The target is a bacterial DUF5666 domain-containing protein.

Target sequence: MTKAACAAILLGLSAPAYVHHSGAGFDRSKTIELVGTVREFNWTNPHASFKVDVVDADGKVDTWAIEMNSPNNLVRQGWKRTTIKPGDKVKVVVNPLRDGRPGGWYVSITLPDGTSLTGEPPR

Starting nanobody, numbered sequentially along the chain: QVQLQESGGGLVEAGGSLRLSCLGSGLISSFQVVGWFRQAPGKEREFVASITILFGDTNYADSVKGRFTISRDNAKNTVYLQMSSLKPEDTAVYYCAGASVGRPKVWGQGTQVTVSS

The predicted pose of the binder on its target:
Amino acid sequence: MTKAACAAILLGLSAPAYVHHSGAGFDRSKTIELVGTVREFNWTNPHASFKVDVVDADGKVDTWAIEMNSPNNLVRQGWKRTTIKPGDKVKVVVNPLRDGRPGGWYVSITLPDGTSLTGEPPR
Amino acid sequence: QVQLQESGGGLVEAGGSLRLSCLGSGLISSFQVVGWFRQAPGKEREFVASITILFGDTNYADSVKGRFTISRDNAKNTVYLQMSSLKPEDTAVYYCAGASVGRPKVWGQGTQVTVSS
């Protein structure tokens, strides 16, 4: 019965049945919503990634590592290497890591201008 | 640095309602999140509710969920806490605080809420 210390917001829409593409470490049955500030964005093969700093009202920071599809797939989803940059305030939806560490697989993102982009589950 | 000032506290009967305001001396969009905390006499300060300023996402302590609503009005530079179905155990000094990555948390001065039975 400890503190409500984290600013992470759990929104419960269960994932439906899906075609398996991989992602054994991520819980595809759960989504969580993270509101935070981009720390870094790595536009690399075979998987892009970024980190987001989530701060709660107590000032505690948790850094979440977000894994994504390849740049080629992300371009088809509307991404560019410039879509986010360090300092951007974003809302990102992820499938979280099964072991509870602060990490997840990218599902969707809302950018500072309100634009939303949606991805696919990992392969 | 943006300062925060609470207002709207007072004496209210159990079952009543009260709205607290947290006014920023500058743009509250400089904070990533603003929250309300409370401290009853002889107790540690505890989290009540929070809201992210840009996207408006909220979080609540279990003890207030369904009774309190946090909101913000960025044009008025203000965060609100609407309190309903108040109980004597809600009696406390209520503080607002704003937080951002890499900057010290900012606290208001507090406003007293007293709920009589």
């Amino acid at each position: 019965m400890t503190k409500a210390a984290c600013a992470a917001i759990l929104l419960g829409l269960s994932a439906p049945a899906y075609v398996h593409h991989s992602g054994a470490g991520f819980d595809r049955s759960k989504t969580i919503e993270l509101v935070g500030t981009v720390r870094e964005f790595n536009w690399t093969n075979p998987h892009a990634s970024f980190k987001v700093d989530v701060v709660d009202a107590d000032g505690k920071v948790d850094t979440w590592a977000i894994e994504m599809n390849s740049p080629n797939n992300l371009v088809r989803q509307g991404w560019k290497r410039t879509t986010i940059k360090p300092g951007d305030k974003v809302k990102v939806v992820v499938n979280p890591l099964r072991d509870g560490r602060p990490g997840g697989w990218y599902v969707s993102i809302t950018l500072p201008d309100g634009t939303s982009l949606t991805g696919e589950p990992p392969r | 640095q943006v300062q925060l000032q609470e207002s709207g506290g007072g004496l209210v009967e159990a079952g009543g309602s009260l709205r607290l305001s947290c006014l920023g001396s500058g743009l509250i969009s400089s904070f990533q999140v603003v929250g309300w905390f409370r401290q009853a006499p002889g107790k540690e300060r505890e989290f009540v509710a929070s809201i992210t300023i840009l996207f408006g996402d909220t979080n609540y302590a279990d003890s207030v969920k369904g009774r309190f609503t946090i909101s913000r009005d960025n044009a008025k530079n203000t965060v609100y806490l609407q309190m309903s179905s108040l109980k004597p155990e809600d009696t406390a000094v209520y503080y607002c605080a704003g937080a951002s990555v890499g900057r010290p948390k900012v606290w208001g001065q507090g406003t007293q809420v007293t709920v009589s039975s």

Every structure and outcome here reflects a computational model's view of the interface, and none is a laboratory measurement.

## Variant 1: V33M+A99L

Carrying V33M+A99L, the complex is predicted to be less stable than with the starting sequence. In the parent, V33 of CDR1 rests against the target's V55, D56 and A57, and A99 of CDR3 grazes the same stretch. The variant cannot be placed reliably on the target. Both replacements are longer and may crowd this shared patch. The parent sequence is kept.

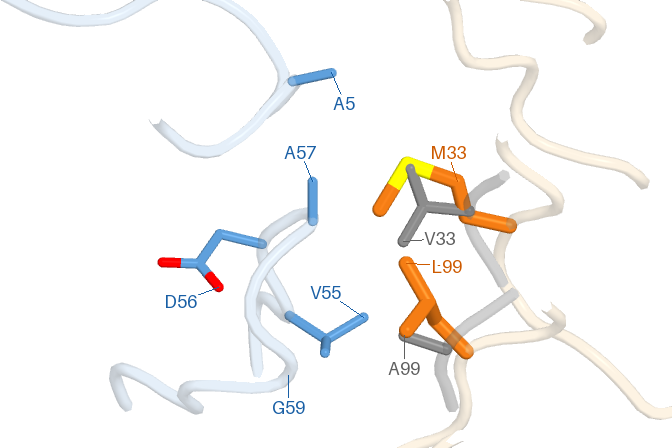
V33M+A99L near target V55, D56, A57 and G59, with old side chains in gray, new ones in orange and target residues in blue. Dashes in these pictures mark polar contacts in a single prediction; some don't hold up in repeat predictions, and the text doesn't count them.

## Variant 2: L54Y+S100D

Judged against the parent sequence, the predicted hold of L54Y+S100D is neither firmer nor looser. In CDR2, L54 only brushes the target's K89 and P112, whereas tyrosine lies against both and hydrogen-bonds to the P112 backbone. In CDR3, aspartate skims target V55 much as serine does. The added contacts bring no evident gain, and neither mutation is retained.

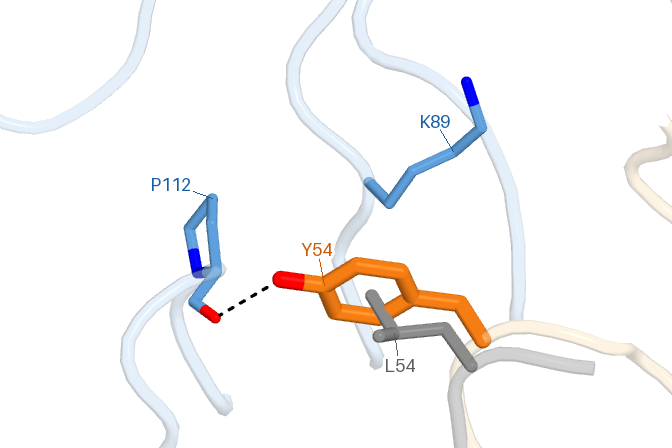
L54Y beside target K89 and P112.

## Variant 3: F55Q+D57W

Our calculations indicate that F55Q+D57W strongly disfavors complex formation. In the parent's CDR2, F55 lies across the target's K89, V90, K91 and T110, while D57 forms a salt bridge with target K91 despite the nearby negative charge of E33. No dependable binding mode emerges for the variant. Lysine's long hydrocarbon stem makes a good bed for an aromatic ring, so losing the ring, the charge pair or both could explain the result.

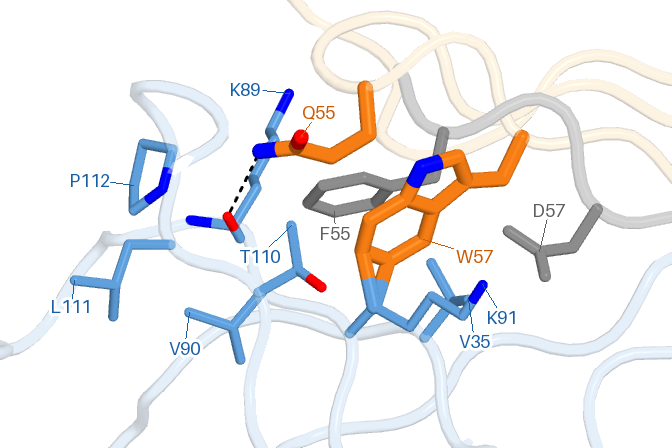
F55Q+D57W with target V35, K89, V90, K91 and T110.

## Variant 4: F55W+D57T

By the model's reckoning, F55W+D57T is a weaker binder than the parent sequence. Binder position 55 stays aromatic but grows, and threonine at 57 lacks the charge that pairs with target K91. The variant's position on the target is uncertain. Keeping a ring is apparently not enough when the salt bridge is also removed, and the parent stands.

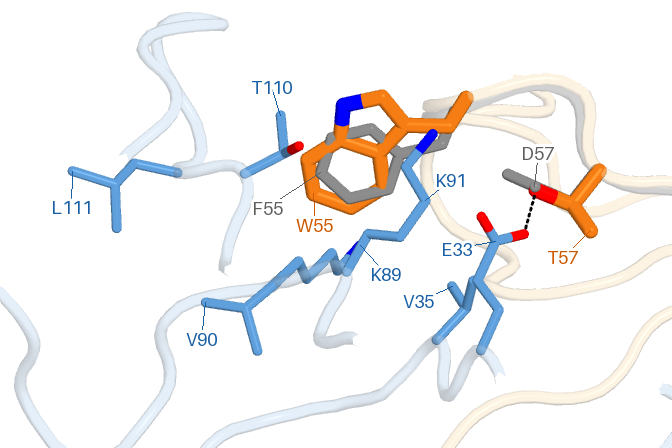
F55W+D57T among target E33, V35, K89, K91 and T110.

## Variant 5: S100D+V101A

With S100D+V101A, the modelled complex appears more stable than the parent's. In CDR3, V101 presses against the target's D53 and V55, whereas alanine meets these and V61 only lightly. D100 makes glancing contact with target T37, V55 and K89, and the binder's K105 loses its hydrogen bond to the backbone of target A57.

These contacts do not readily explain the gain. Since S100D brings no benefit alongside L54Y, the smaller residue at 101 may be what helps, although it is not tested alone. This variant becomes the parent sequence.

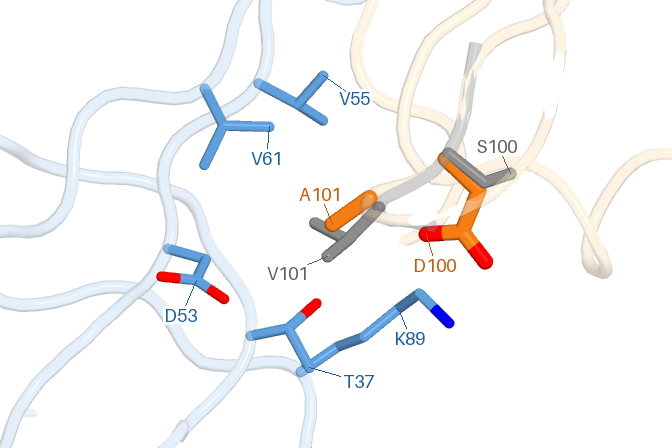
S100D+V101A facing target T37, D53, V55, V61 and K89.

## Variant 6: S50W+F55I

The computed hold of S50W+F55I on the target is far looser than the parent's. S50 of CDR2 sits at the fringe of target A57, and F55 now covers target V35 as well as K89, V90, K91 and T110. The model finds no convincing arrangement for the variant. Isoleucine is hydrophobic but lacks a flat face, and tryptophan may be too large to replace serine.

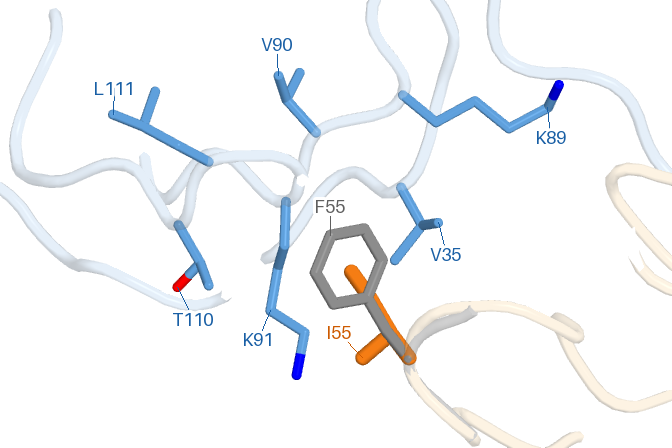
F55I laid onto the parent's pose, with target V35, K89, V90, K91 and T110.

## Variant 7: V33M+F55Y

The calculations weigh heavily against complex formation for V33M+F55Y. The parent's V33 leans on target V55, D56 and A57, and its F55 occupies the surface around target K89 and K91. Neither contact can be followed in the variant, whose placement is unreliable. Tyrosine adds only a hydroxyl, but M33 also appears in an earlier unfavorable variant, so this does not show that the hydroxyl is harmful.

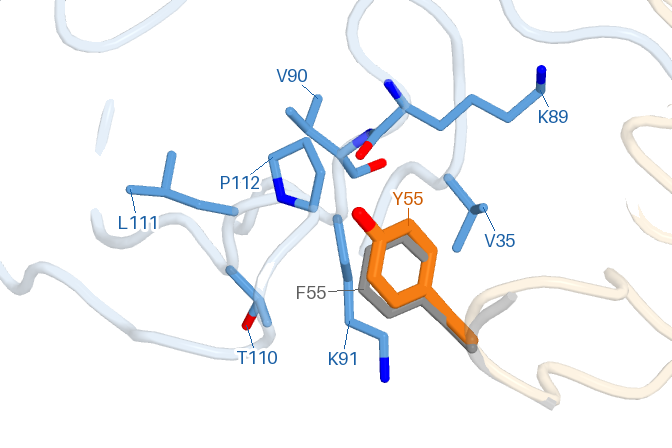
F55Y superposed on the parent's pose near target V35, K89, K91 and T110.

## Variant 8: T52S+D57N

The model rates T52S+D57N a much weaker binder than the parent sequence. Both CDR2 mutations are conservative: serine lacks a methyl group of T52, which contacts target V35, and asparagine keeps the shape of D57 without its charge. Yet no well-defined complex results. Any relief from repulsion by target E33 seems insufficient to offset losing the K91 salt bridge, the methyl group or both.

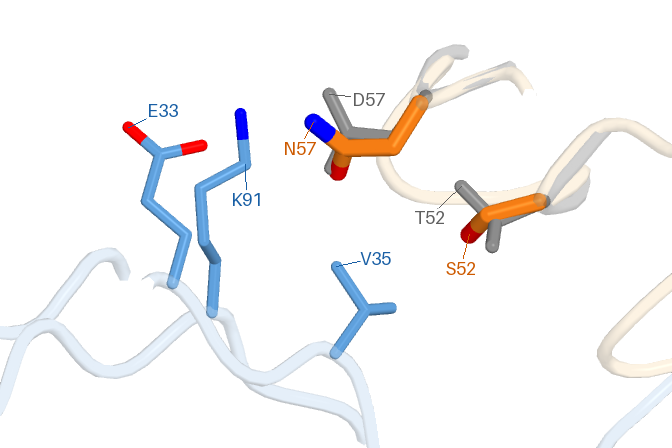
T52S+D57N overlaid on the parent's pose, with target E33, V35 and K91.

## Variant 9: Q32Y+V33A

Carrying Q32Y+V33A, the complex is predicted to be far less stable than the parent's. Q32 of CDR1 hydrogen-bonds to target T37 and the V35 backbone while resting on G36 and V55. Beside it, the binder's V33 covers target V55 through A57. The variant has no trustworthy placement, perhaps because tyrosine is too bulky against the strands or alanine leaves a gap.

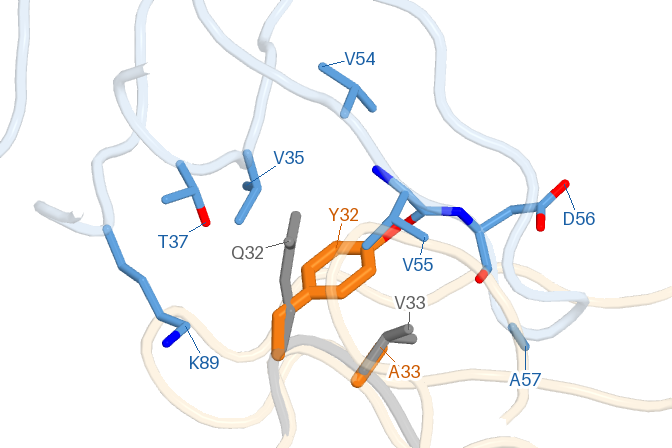
Q32Y+V33A laid onto the parent's pose, facing target V35, T37, V55, D56 and A57.

## Variant 10: V33N+D100S

Relative to the parent sequence, V33N+D100S has a much looser predicted hold. Asparagine puts a polar amide where valine meets target V55, D56 and A57, and serine replaces an aspartate lying loosely near target T37, V55 and K89. The model cannot settle on a binding mode. Serine at 100 is compatible with the starting complex, which makes the lost hydrophobic contact at 33 the likelier cause.

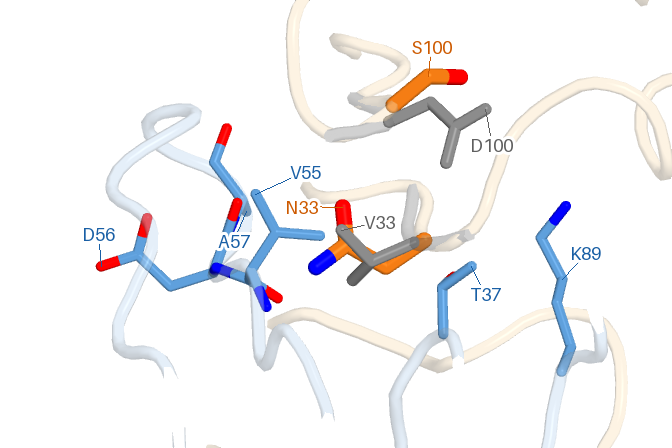
V33N+D100S superposed on the parent's pose, with target T37, V55, D56, A57 and K89.

## Variant 11: L54Y+A99L

Our calculations suggest that L54Y+A99L greatly disfavors association. The parent's L54 is marginal to target K89 and P112, while its A99 now sits directly against target A57. The variant's orientation remains unresolved. Y54 is tolerated in variant 2, so suspicion falls on leucine at 99, where there may be little room beyond a methyl group.

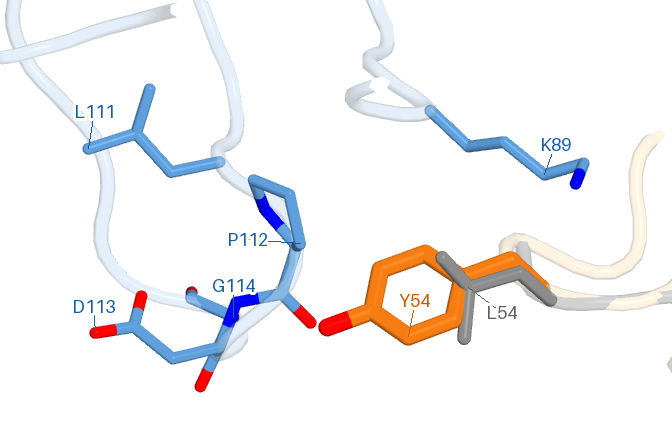
L54Y overlaid on the parent's pose near target K89, L111 and P112.

## Variant 12: F55K+A99F

By the model's estimate, F55K+A99F binds far more weakly than the parent sequence. A positive charge replaces the ring that lies against target K89 and K91, and a large ring replaces the methyl facing target A57. No credible complex is obtained. Charge repulsion and crowding are both plausible, and the parent is unchanged.

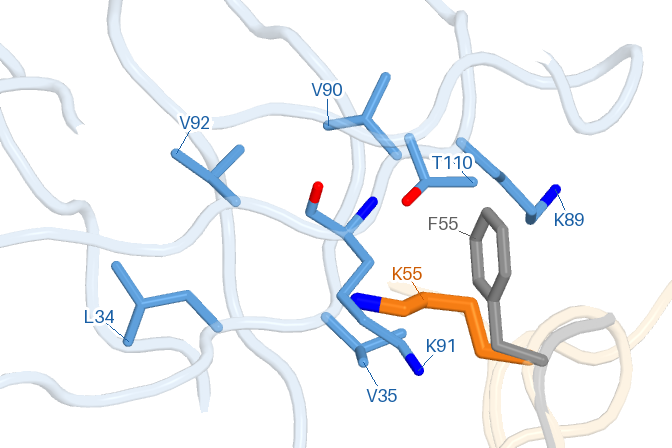
F55K laid onto the parent's pose among target V35, K89, V90, K91 and T110.

## Variant 13: Q32V+K105L

With Q32V+K105L, the modelled complex appears far more stable than the parent's. V32 gives up glutamine's hydrogen bonds to target V35 and T37 and instead nestles against V35, V55 and K89. In CDR3, L105 surrenders lysine's salt bridge and backbone hydrogen bond to target D58, lying against D58 and G59. The binder's framework F47 gains contact with target A57 as A99 loses it.

Exposed polar bonds compete with water and often contribute little, so close nonpolar contact may serve better here, though the two mutations cannot be credited separately. Both pass into the new parent sequence.

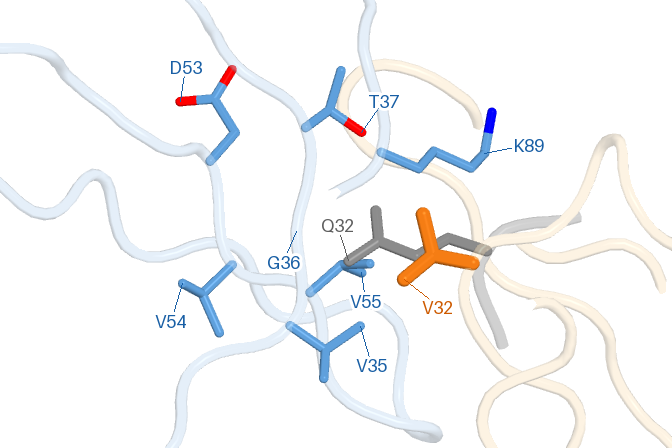
Q32V with target V35, G36, T37, V55 and K89.

## Variant 14: V32T+V33I

Judged against the parent sequence, V32T+V33I has a firmer predicted hold. Threonine, similar in shape to valine, keeps contact with target V35 and V55 but no longer rests on K89, which now forms a salt bridge with the binder's D100. Isoleucine meets target D56 and A57 as valine does. The gain may come from the new charge pair or from a fuller fit at 33 that preserves branching at the β-carbon. This variant becomes the parent.

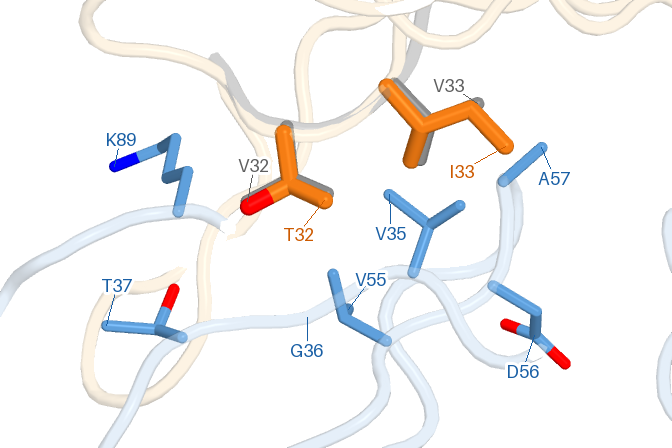
V32T+V33I against target V35, V55, D56, A57 and K89.

## Variant 15: A99N+A101G

The calculations indicate that A99N+A101G strongly disfavors complex formation. Where A99 only skirts the target, asparagine contacts its V55 and hydrogen-bonds to its D56 backbone. Glycine, however, lacks the methyl that A101 now sets against target D53 and V61, and the salt bridge between binder D100 and target K89 disappears. A larger residue at 99 or added flexibility at 101 may unsettle CDR3, outweighing the new bond.

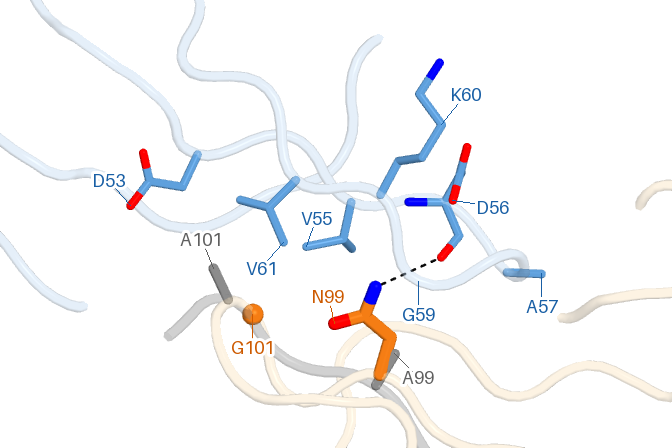
A99N+A101G near target D53, V55, D56 and V61.

## Variant 16: T32V+T52F

By the model's reckoning, T32V+T52F is a far weaker binder than the parent sequence. V32 touches target V55 and K89 but loses threonine's contact with V35, while F52 keeps contact with target V35 and also reaches A7. Binder D100 again loses its salt bridge to target K89. Valine at 32 performs well in variant 13, so reversion alone seems unlikely to explain so large a drop, and phenylalanine may be too bulky beside target V35.

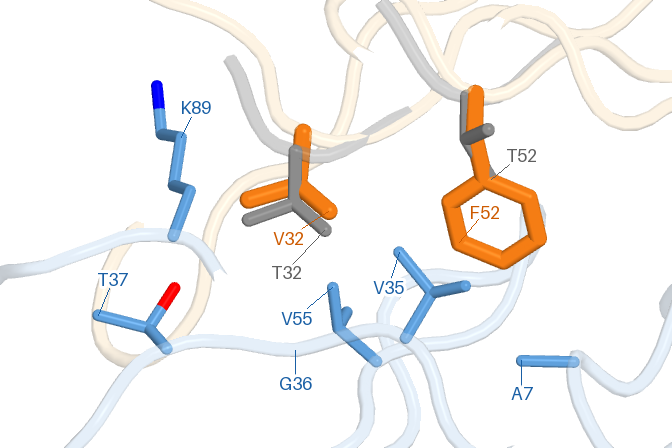
T32V+T52F with target A7, V35, V55 and K89.

## Variant 17: N59L+D100M

Carrying N59L+D100M, the complex is predicted to be much less stable than the parent's. N59 of CDR2 has no consistent target contact, whereas D100 pairs with target K89. The variant cannot be positioned with confidence. Methionine's inability to form that salt bridge is the more direct explanation, though an indirect effect of leucine remains possible. The parent is retained.

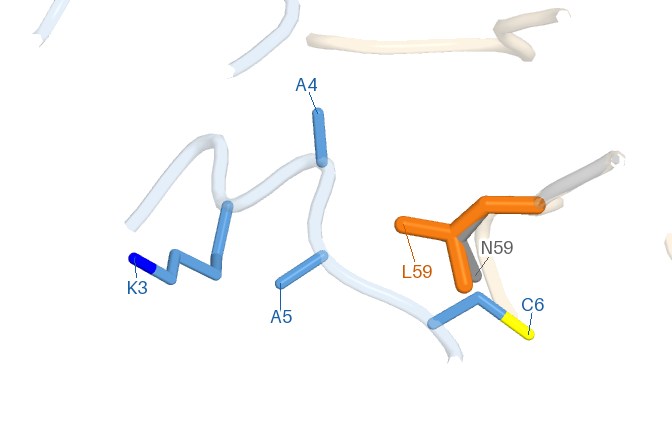
N59L laid onto the parent's pose, with target K3, A4, A5 and C6.

## The resulting design

The best design is variant 14, which carries Q32T+V33I+S100D+V101A+K105L. It has a confidently modelled interface and is predicted to bind far better than the starting nanobody.

Final sequence: QVQLQESGGGLVEAGGSLRLSCLGSGLISSFTIVGWFRQAPGKEREFVASITILFGDTNYADSVKGRFTISRDNAKNTVYLQMSSLKPEDTAVYYCAGADAGRPLVWGQGTQVTVSS

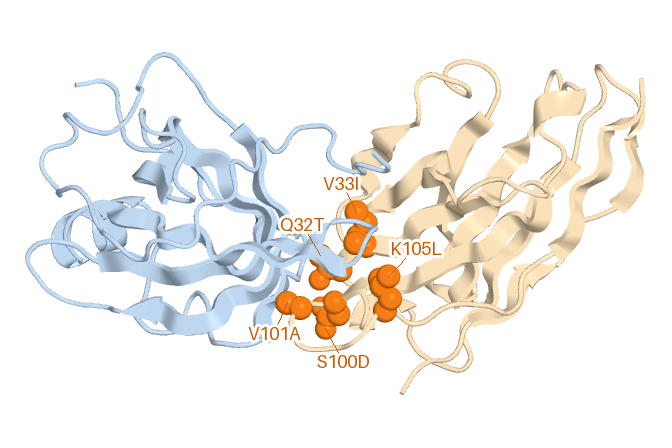
The whole final complex, with the target in pale blue, the binder in pale orange and side chains that differ from the start as orange spheres.

## What the target favors

The predictions favor compact side chains against the target's V35 and its V55–G59 stretch. On the binder, this means threonine or valine at 32, isoleucine or valine at 33, and threonine at 52. Leucine at 105 lies against target D58 and G59, and the framework's F37 and F47 flank A57. Alanine is preferred at 99, and at 101, where it meets target D53 and V61.

The target's lysines appear to want both nonpolar cover and opposite charge. Binder F55 spans the surface around K89 and K91, while binder D57 pairs with K91 and D100 with K89. Binder L54, next to target P112, seems more tolerant.

The predictions argue against replacing the binder's F55 or D57, enlarging 99, placing large rings at 32, 50 or 52, using methionine, alanine or asparagine at 33, and stripping 101 to glycine. Because every variant changes two residues, these preferences are inferences from combinations. Across them, added hydrogen bonds do not ensure a better prediction, and a snug fit with salt bridges to the target's lysines is favored.